Designing a minibinder against a YdeI/OmpD-associated family protein

The target was a YdeI/OmpD-associated family protein, or possibly one domain of it: MKAYIHEAIEVEKAGLKVDVNKNIELNIPEELQKKFDEIPALKTAFEALTPGRQRAYTLYFSQAKQSKTRESRVEKYVQKILDGKGLKD

Its site centered on a helical stretch from P51 to Q63, with T50 just before it, R73 nearby and a loop from G86 to D89 alongside.

The starting binder was a helical protein of 94 residues: HENDERIEREIREIIREFIRDLLYILDFVEDNDDFFKDEDDFEMIILIILEIYREYLRRIRRVAPNNPRARFYMRMLRLLMLRLVRRHFRRRRQ

The predicted pose of the binder on its target:
Amino acid sequence: MKAYIHEAIEVEKAGLKVDVNKNIELNIPEELQKKFDEIPALKTAFEALTPGRQRAYTLYFSQAKQSKTRESRVEKYVQKILDGKGLKD
Amino acid sequence: HENDERIEREIREIIREFIRDLLYILDFVEDNDDFFKDEDDFEMIILIILEIYREYLRRIRRVAPNNPRARFYMRMLRLLMLRLVRRHFRRRRQ
């Protein structure tokens, strides 16, 4: 449980390069991508959100294991994204 | 000149945005504690935080490629990120 947080701190203290350069691709769920295709303004608004807000949305949507639930979550937040707001705004 | 003052304002705004954005994702993780229980989930959170940090570093470098204070600001971002991550880790260990 402790490993990665402690390791990140130790790497910074030592000035060594470790997993800091590891990249996570932005994983946009298919249900959100479909909504972008249906509402192009939604894609523009989503891409204008800060990186943290974008990641919070994709984590929240992707946490659902069923596509039907992911679709419902995306639909619920379409207007909020269009308003330039994050999940908790 | 006007350009120098504008660059400094832009850097300060980038730093403020980074703080809000980092706190936003950390608050999301705390609010959804049930989602993030195993070791792979914590690795994912750390990598996302590093991804956010790297994006804001790129913004600072783009705005002020030759600004002598840019190195100071980038170090401040790094220290702030580590402090917030350590605070979050400490809470979960308690």
């Amino acid at each position: 449980m402790k490993a990665y947080i402690h390791e990140a701190i130790e790497v910074e203290k030592a000035g060594l390069k470790v997993d800091v350069n590891k990249n996570i691709e932005l994983n946009i769920p298919e249900e959100l991508q479909k909504k972008f295709d249906e509402i192009p303004a939604l894609k523009t608004a989503f891409e204008a959100l800060t990186p943290g807000r974008q990641r919070a949305y994709t984590l929240y949507f992707s946490q659902a294991k069923q596509s039907k639930t992911r679709e419902s979550r995306v639909e619920k937040y379409v207007q909020k994204i269009l308003d330039g707001k994050g999940l908790k705004d | 000149h006007e350009n120098d003052e504008r660059i400094e304002r832009e850097i300060r705004e980038i730093i403020r945005e980074f703080i809000r954005d980092l706190l936003y994702i950390l608050d999301f993780v705390e609010d959804n504690d049930d989602f993030f229980k195993d070791e792979d989930d914590f690795e994912m959170i750390i990598l996302i935080i590093l991804e956010i940090y790297r994006e804001y570093l790129r913004r600072i470098r783009r705005v002020a490629p030759n600004n002598p204070r840019a190195r100071f600001y980038m170090r401040m971002l790094r220290l702030l990120m580590l402090r917030l991550v350590r605070r979050h880790f400490r809470r979960r260990r308690q």

All structures and binding outcomes here were computed, not measured. Each round edited the best design so far, the baseline. Residues belong to the binder unless marked as the target's.

Round 1. In I48→V/E51→Q/E55→D, the old residues had respectively packed against target R55 and L59, formed a salt bridge with target R55, and touched target P51. The variant was predicted to enhance affinity and became the baseline. V48 kept its partners, Q51 hydrogen-bonded to the backbone of target L26, and D55 took over the salt bridge. That rearrangement may have suited the arginine better, though no replacement was tested alone.

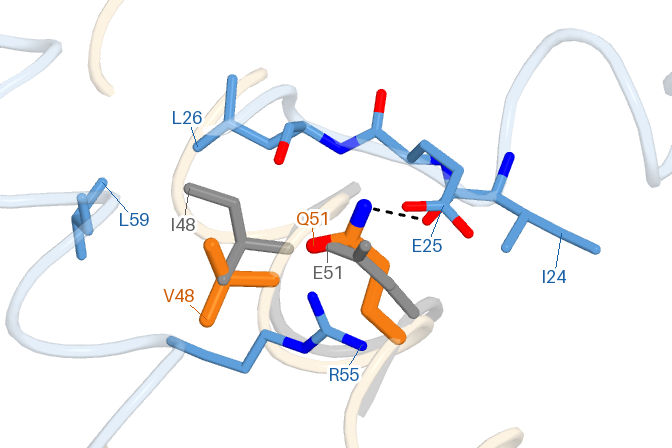
E51→Q and I48→V near target L26, R55 and L59, with old side chains gray, new ones orange and target residues blue. Throughout, dashed lines are the polar contacts of just the one model drawn; some don't hold up in repeat predictions, and the text doesn't count them.

Round 2. Y24→T/E30→H replaced a tyrosine that lay against target R53, A56, G86 and K88 and hydrogen-bonded to the loop's backbone; E30 had no steady partner. The variant performed worse than the baseline in prediction, with no reliable placement on the target. Threonine was probably too short to reach the loop.

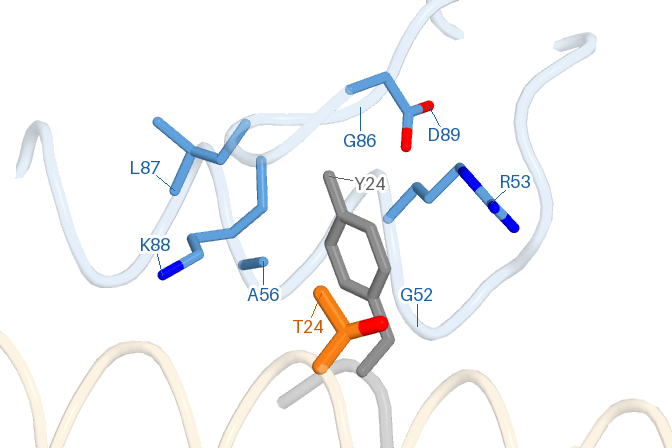
Y24→T near target R53, A56, L87 and K88.

Round 3. Y24→R/F89→W changed the same tyrosine and a phenylalanine resting on target I5. The pair was predicted to weaken binding greatly, and the binding arrangement was uncertain. Arginine between target R53 and K88 would plausibly be repelled, though tryptophan may have contributed.

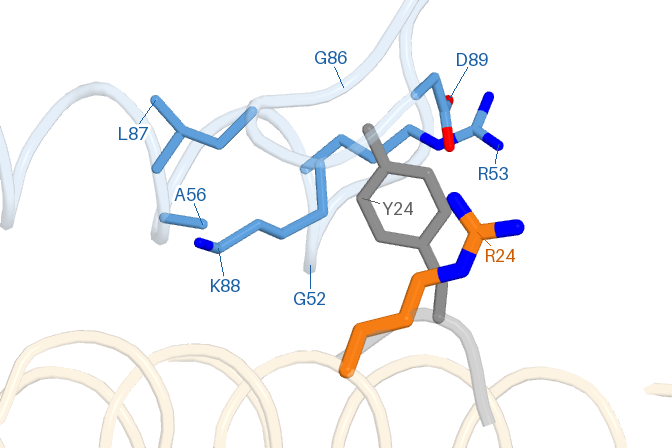
Y24→R near target R53, K88 and D89.

Round 4. In V29→M/D55→K, the valine had grazed target L59 and the aspartate had paired with target R55. Modelled binding fell sharply, and no dependable pose emerged. Lysine likely turned an attraction into a repulsion, while methionine's share was unknown.

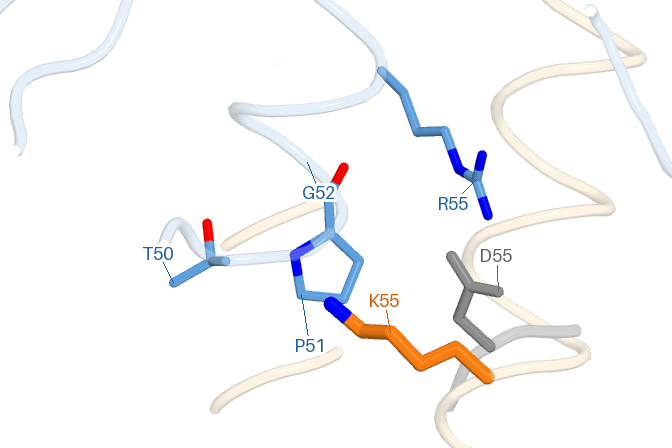
D55→K, laid onto the earlier design's pose, near target P51 and R55.

Round 5. D41→E/I46→L altered an aspartate brushing target Q63 and K65 and an isoleucine against target A8. Compared with the baseline, the prediction came back worse. E41 grazed target Q63, L46 grazed target V11, and M44 lost target Q63. Slightly looser packing may have been responsible.

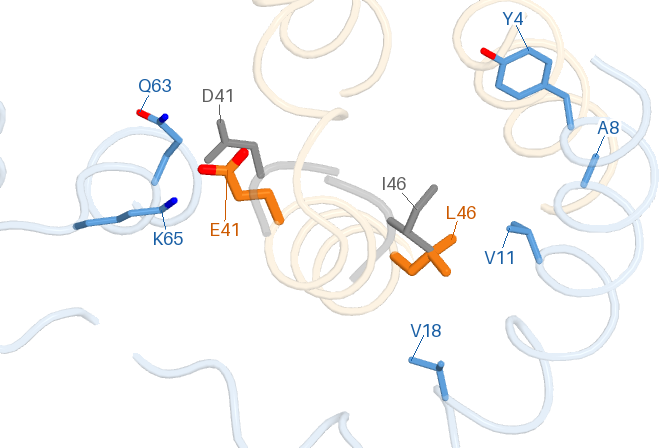
I46→L and D41→E near target A8, V11, Q63 and K65.

Round 6. E10→I/Y24→E changed a glutamate with no steady partner and the tyrosine beside the target's loop. The short version was likely better binding, and this became the baseline. I10 stayed out of contact, while E24 formed a salt bridge with target R53. Attraction to this basic patch probably outweighed both the lost ring and the nearby negative charge of target D89.

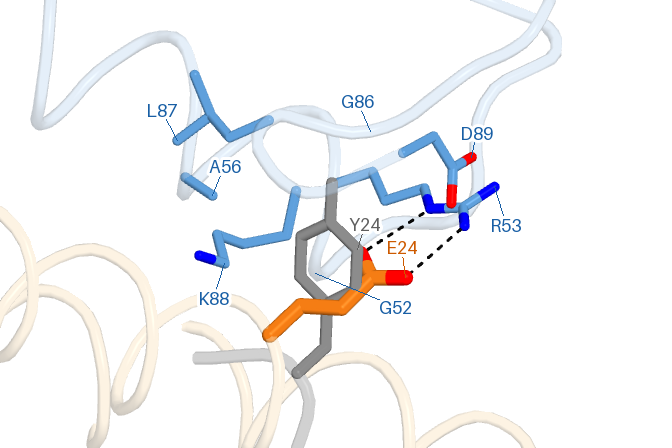
Y24→E near target R53, K88 and D89.

Round 7. R58→E/R93→Y replaced an arginine close to target R55 and another without regular contacts. The variant was predicted to be roughly affinity-neutral and was not kept. The pose shifted, but neither new residue engaged the target. Removing that like-charge pairing apparently offered little.

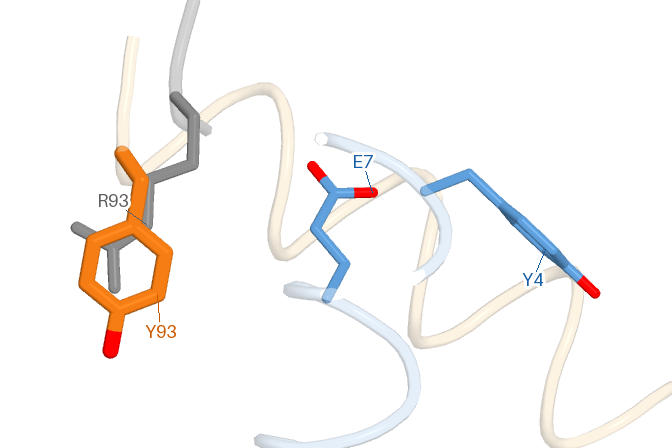
R93→Y near target Y4 and E7.

Round 8. M44→F/V48→E changed neighbors that both packed against target L26 and L59. In the model, the variant performed far worse than the baseline. The binder shifted, F44 only skimmed target L59, and E48 paired with target R55. The new salt bridge seemingly could not repay the lost hydrophobic packing.

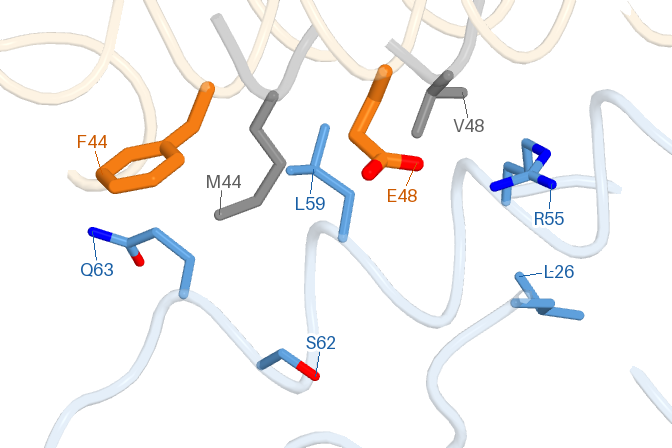
V48→E and M44→F near target L26, R55 and L59.

Round 9. R20→N/V48→A/R93→V replaced an arginine near target R53, the valine against target L26, R55 and L59, and an unengaged arginine. Together they weakened predicted binding. N20 had no steady partner, A48 lost target L59, and V93 met target Y4. Alanine may have underfilled the space, although the change at 20 could also have mattered.

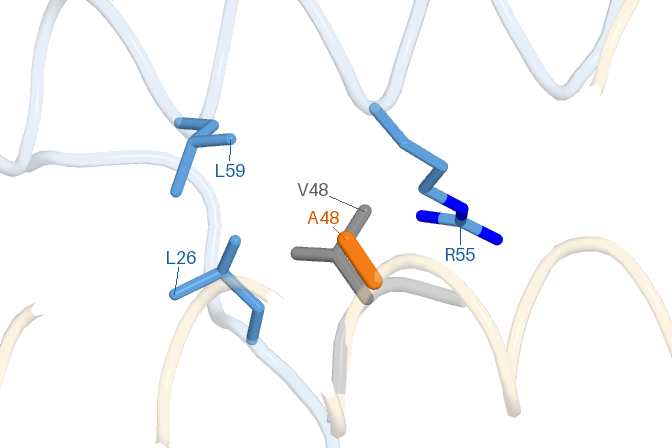
V48→A near target L26, R55 and L59.

Round 10. In F35→D/I45→A, the old side chains had rested on target Y60 and L59 respectively. The pair improved computed binding and was carried forward. In a shifted pose, D35 kept a backbone hydrogen bond to target Q63 and gained a salt bridge with target R73, while A45 only brushed target L59. Reaching another basic residue plausibly compensated for the reduced packing.

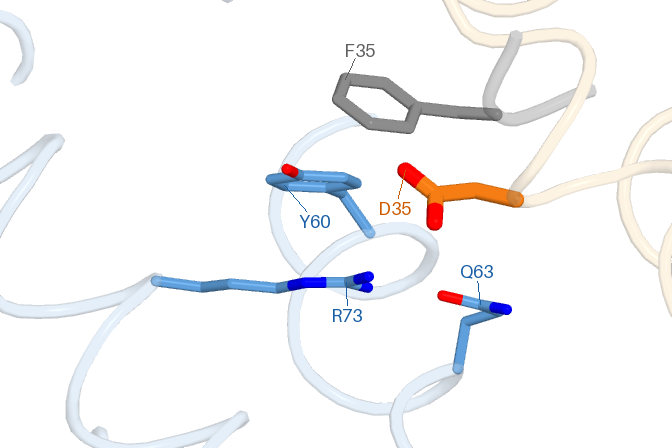
F35→D near target Y60, Q63 and R73.

Round 11. N3→E/I25→L/D27→E/R59→M came next. N3 had no steady partner, I25 touched target A56, D27 touched target K88, and R59 grazed target P51. The prediction came back better, making this the baseline. Contacts changed little, apart from lighter packing at 25 and F36 moving from target L59 to Q63, and did not explain the gain.

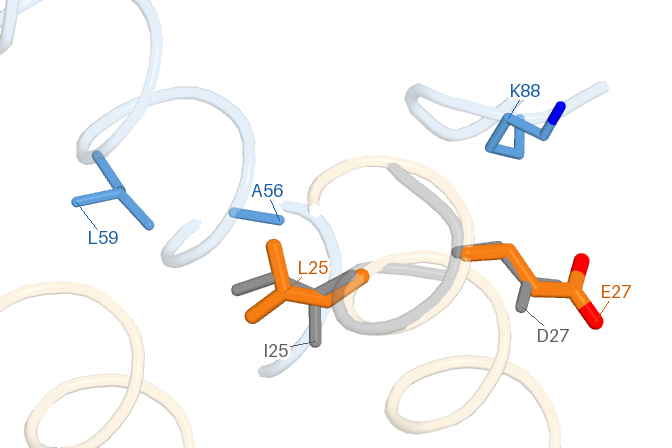
I25→L and D27→E near target A56, L59 and K88.

Round 12. In E17→L/D41→Q/M44→R, the acids had grazed target T50 and Q63 respectively, and methionine had packed against target I24, L26 and L59. The likely result was better binding, so all were kept. The pose moved: L17 packed on target T50, R20 hydrogen-bonded to it, and Q41 settled against target Q63 with a backbone hydrogen bond. R44 made only glancing contacts, suggesting that the benefit arose elsewhere.

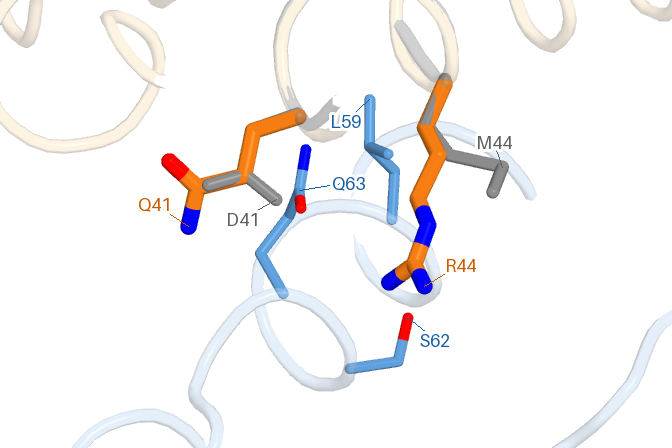
M44→R and D41→Q near target L59, S62 and Q63, with the old binder laid onto the new pose.

Round 13. E24→Y/R54→Y/Y56→H replaced the glutamate paired with target R53, an unengaged arginine, and a tyrosine skimming target T50 to G52. The variant was predicted to reduce affinity greatly and could not be placed with confidence. Losing the salt bridge was a plausible cause, consistent with round 6, but the other replacements could have contributed.

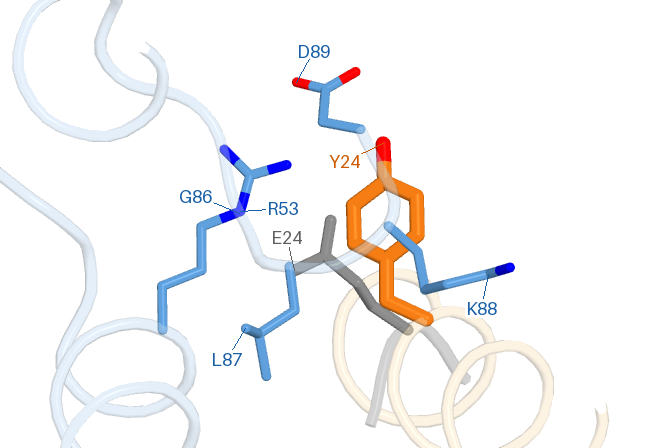
E24→Y, laid onto the earlier design's pose, near target R53, K88 and D89.

Round 14. In R6→E/R44→Q/F89→L, only R44 had been touching the target, lightly, at its L59, S62 and Q63. The variant performed about on par with the baseline in prediction and was set aside. Q44 also made only light contact, and the others had no steady partners, so a positive charge at 44 seemed unnecessary.

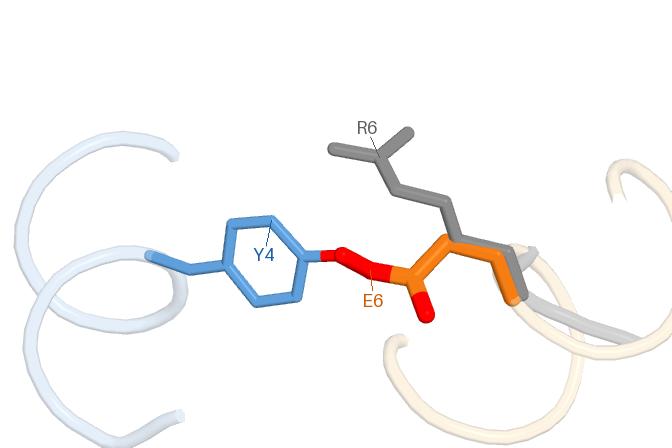
R6→E near target Y4, with the old binder laid onto the new pose.

Round 15. H1→S/F89→L changed residues lacking steady target contacts. Predicted binding was essentially unchanged, and the baseline stayed. Both new residues remained off the interface, which probably explained the tolerance.

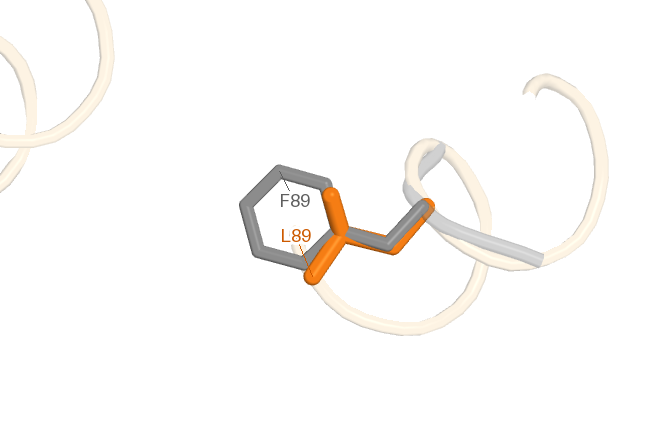
F89→L, with the old binder laid onto the new pose and no target residue close enough to draw.

Round 16. R20→N/F89→L combined that phenylalanine replacement with a change to the arginine that hydrogen-bonded to target T50 and packed on target R53. Modelled binding weakened. The pose shifted, L89 met target L16, and N20 lost the hydrogen bond, barely reaching target R53. Because F89→L had been tolerated before, shortening residue 20 was the likelier cause.

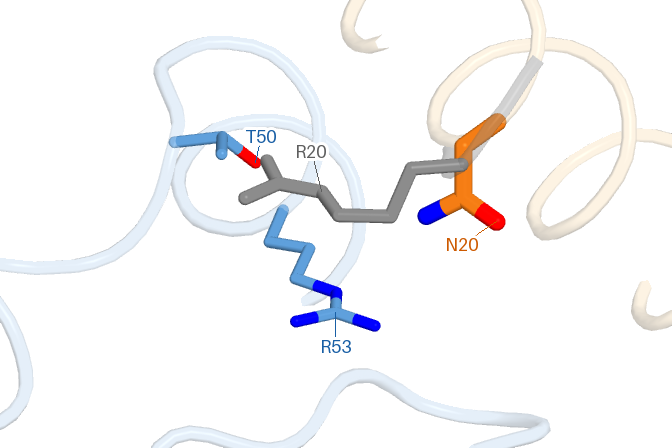
R20→N near target T50 and R53.

Round 17. D21→Y/V48→E replaced an aspartate hydrogen-bonded to target T50 and the backbone of target G52, and the valine against target R55 and L59. The prediction was far worse than for the baseline, with no trustworthy pose. Tyrosine may have crowded the start of the target's helix, and glutamate again put charge at a hydrophobic contact.

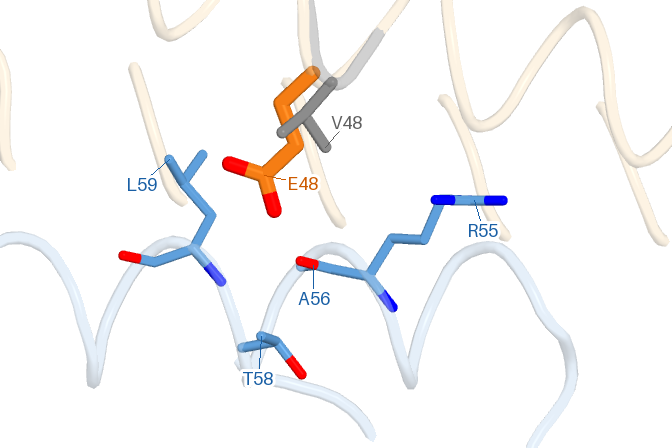
V48→E, laid onto the earlier design's pose, near target R55, A56 and L59.

The best design came from round 12 and included the replacements from rounds 1, 6, 10 and 11. It had a confidently modelled interface and was predicted to bind far better than the start: HEEDERIERIIREIIRLFIRDLLELLEFVEDNDDDFKDEDQFERAILVILQIYRDYLRMIRRVAPNNPRARFYMRMLRLLMLRLVRRHFRRRRQ

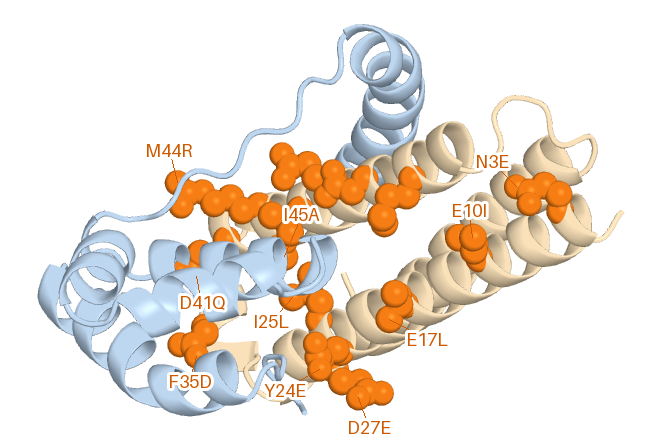
The final complex, with the target pale blue, the binder pale orange and side chains that differ from the start as orange spheres.

What did this target want? With the caution that replacements were always tested in groups, the predictions favored acids facing its basic residues: E24 at target R53, D31 at target K88, D35 at target R73 and D55 at target R55. Between these, they favored hydrophobic packing, with L25 on target A56, F28 on target Y60 and L87, F36 and V48 on target L59, and I52 on target G52. Around target T50, the preferred design offered nonpolar L17, long R20 and small, hydrogen-bonding D21, while glutamines at 41 and 51 met target Q63 and R55.

The predictions argued against positive charge at 24 or 55, threonine at 24, a shortened side chain at 20, and possibly bulk at 21. They also disfavored alanine or glutamate at 48, where hydrophobic fit seemed to matter more than another salt bridge.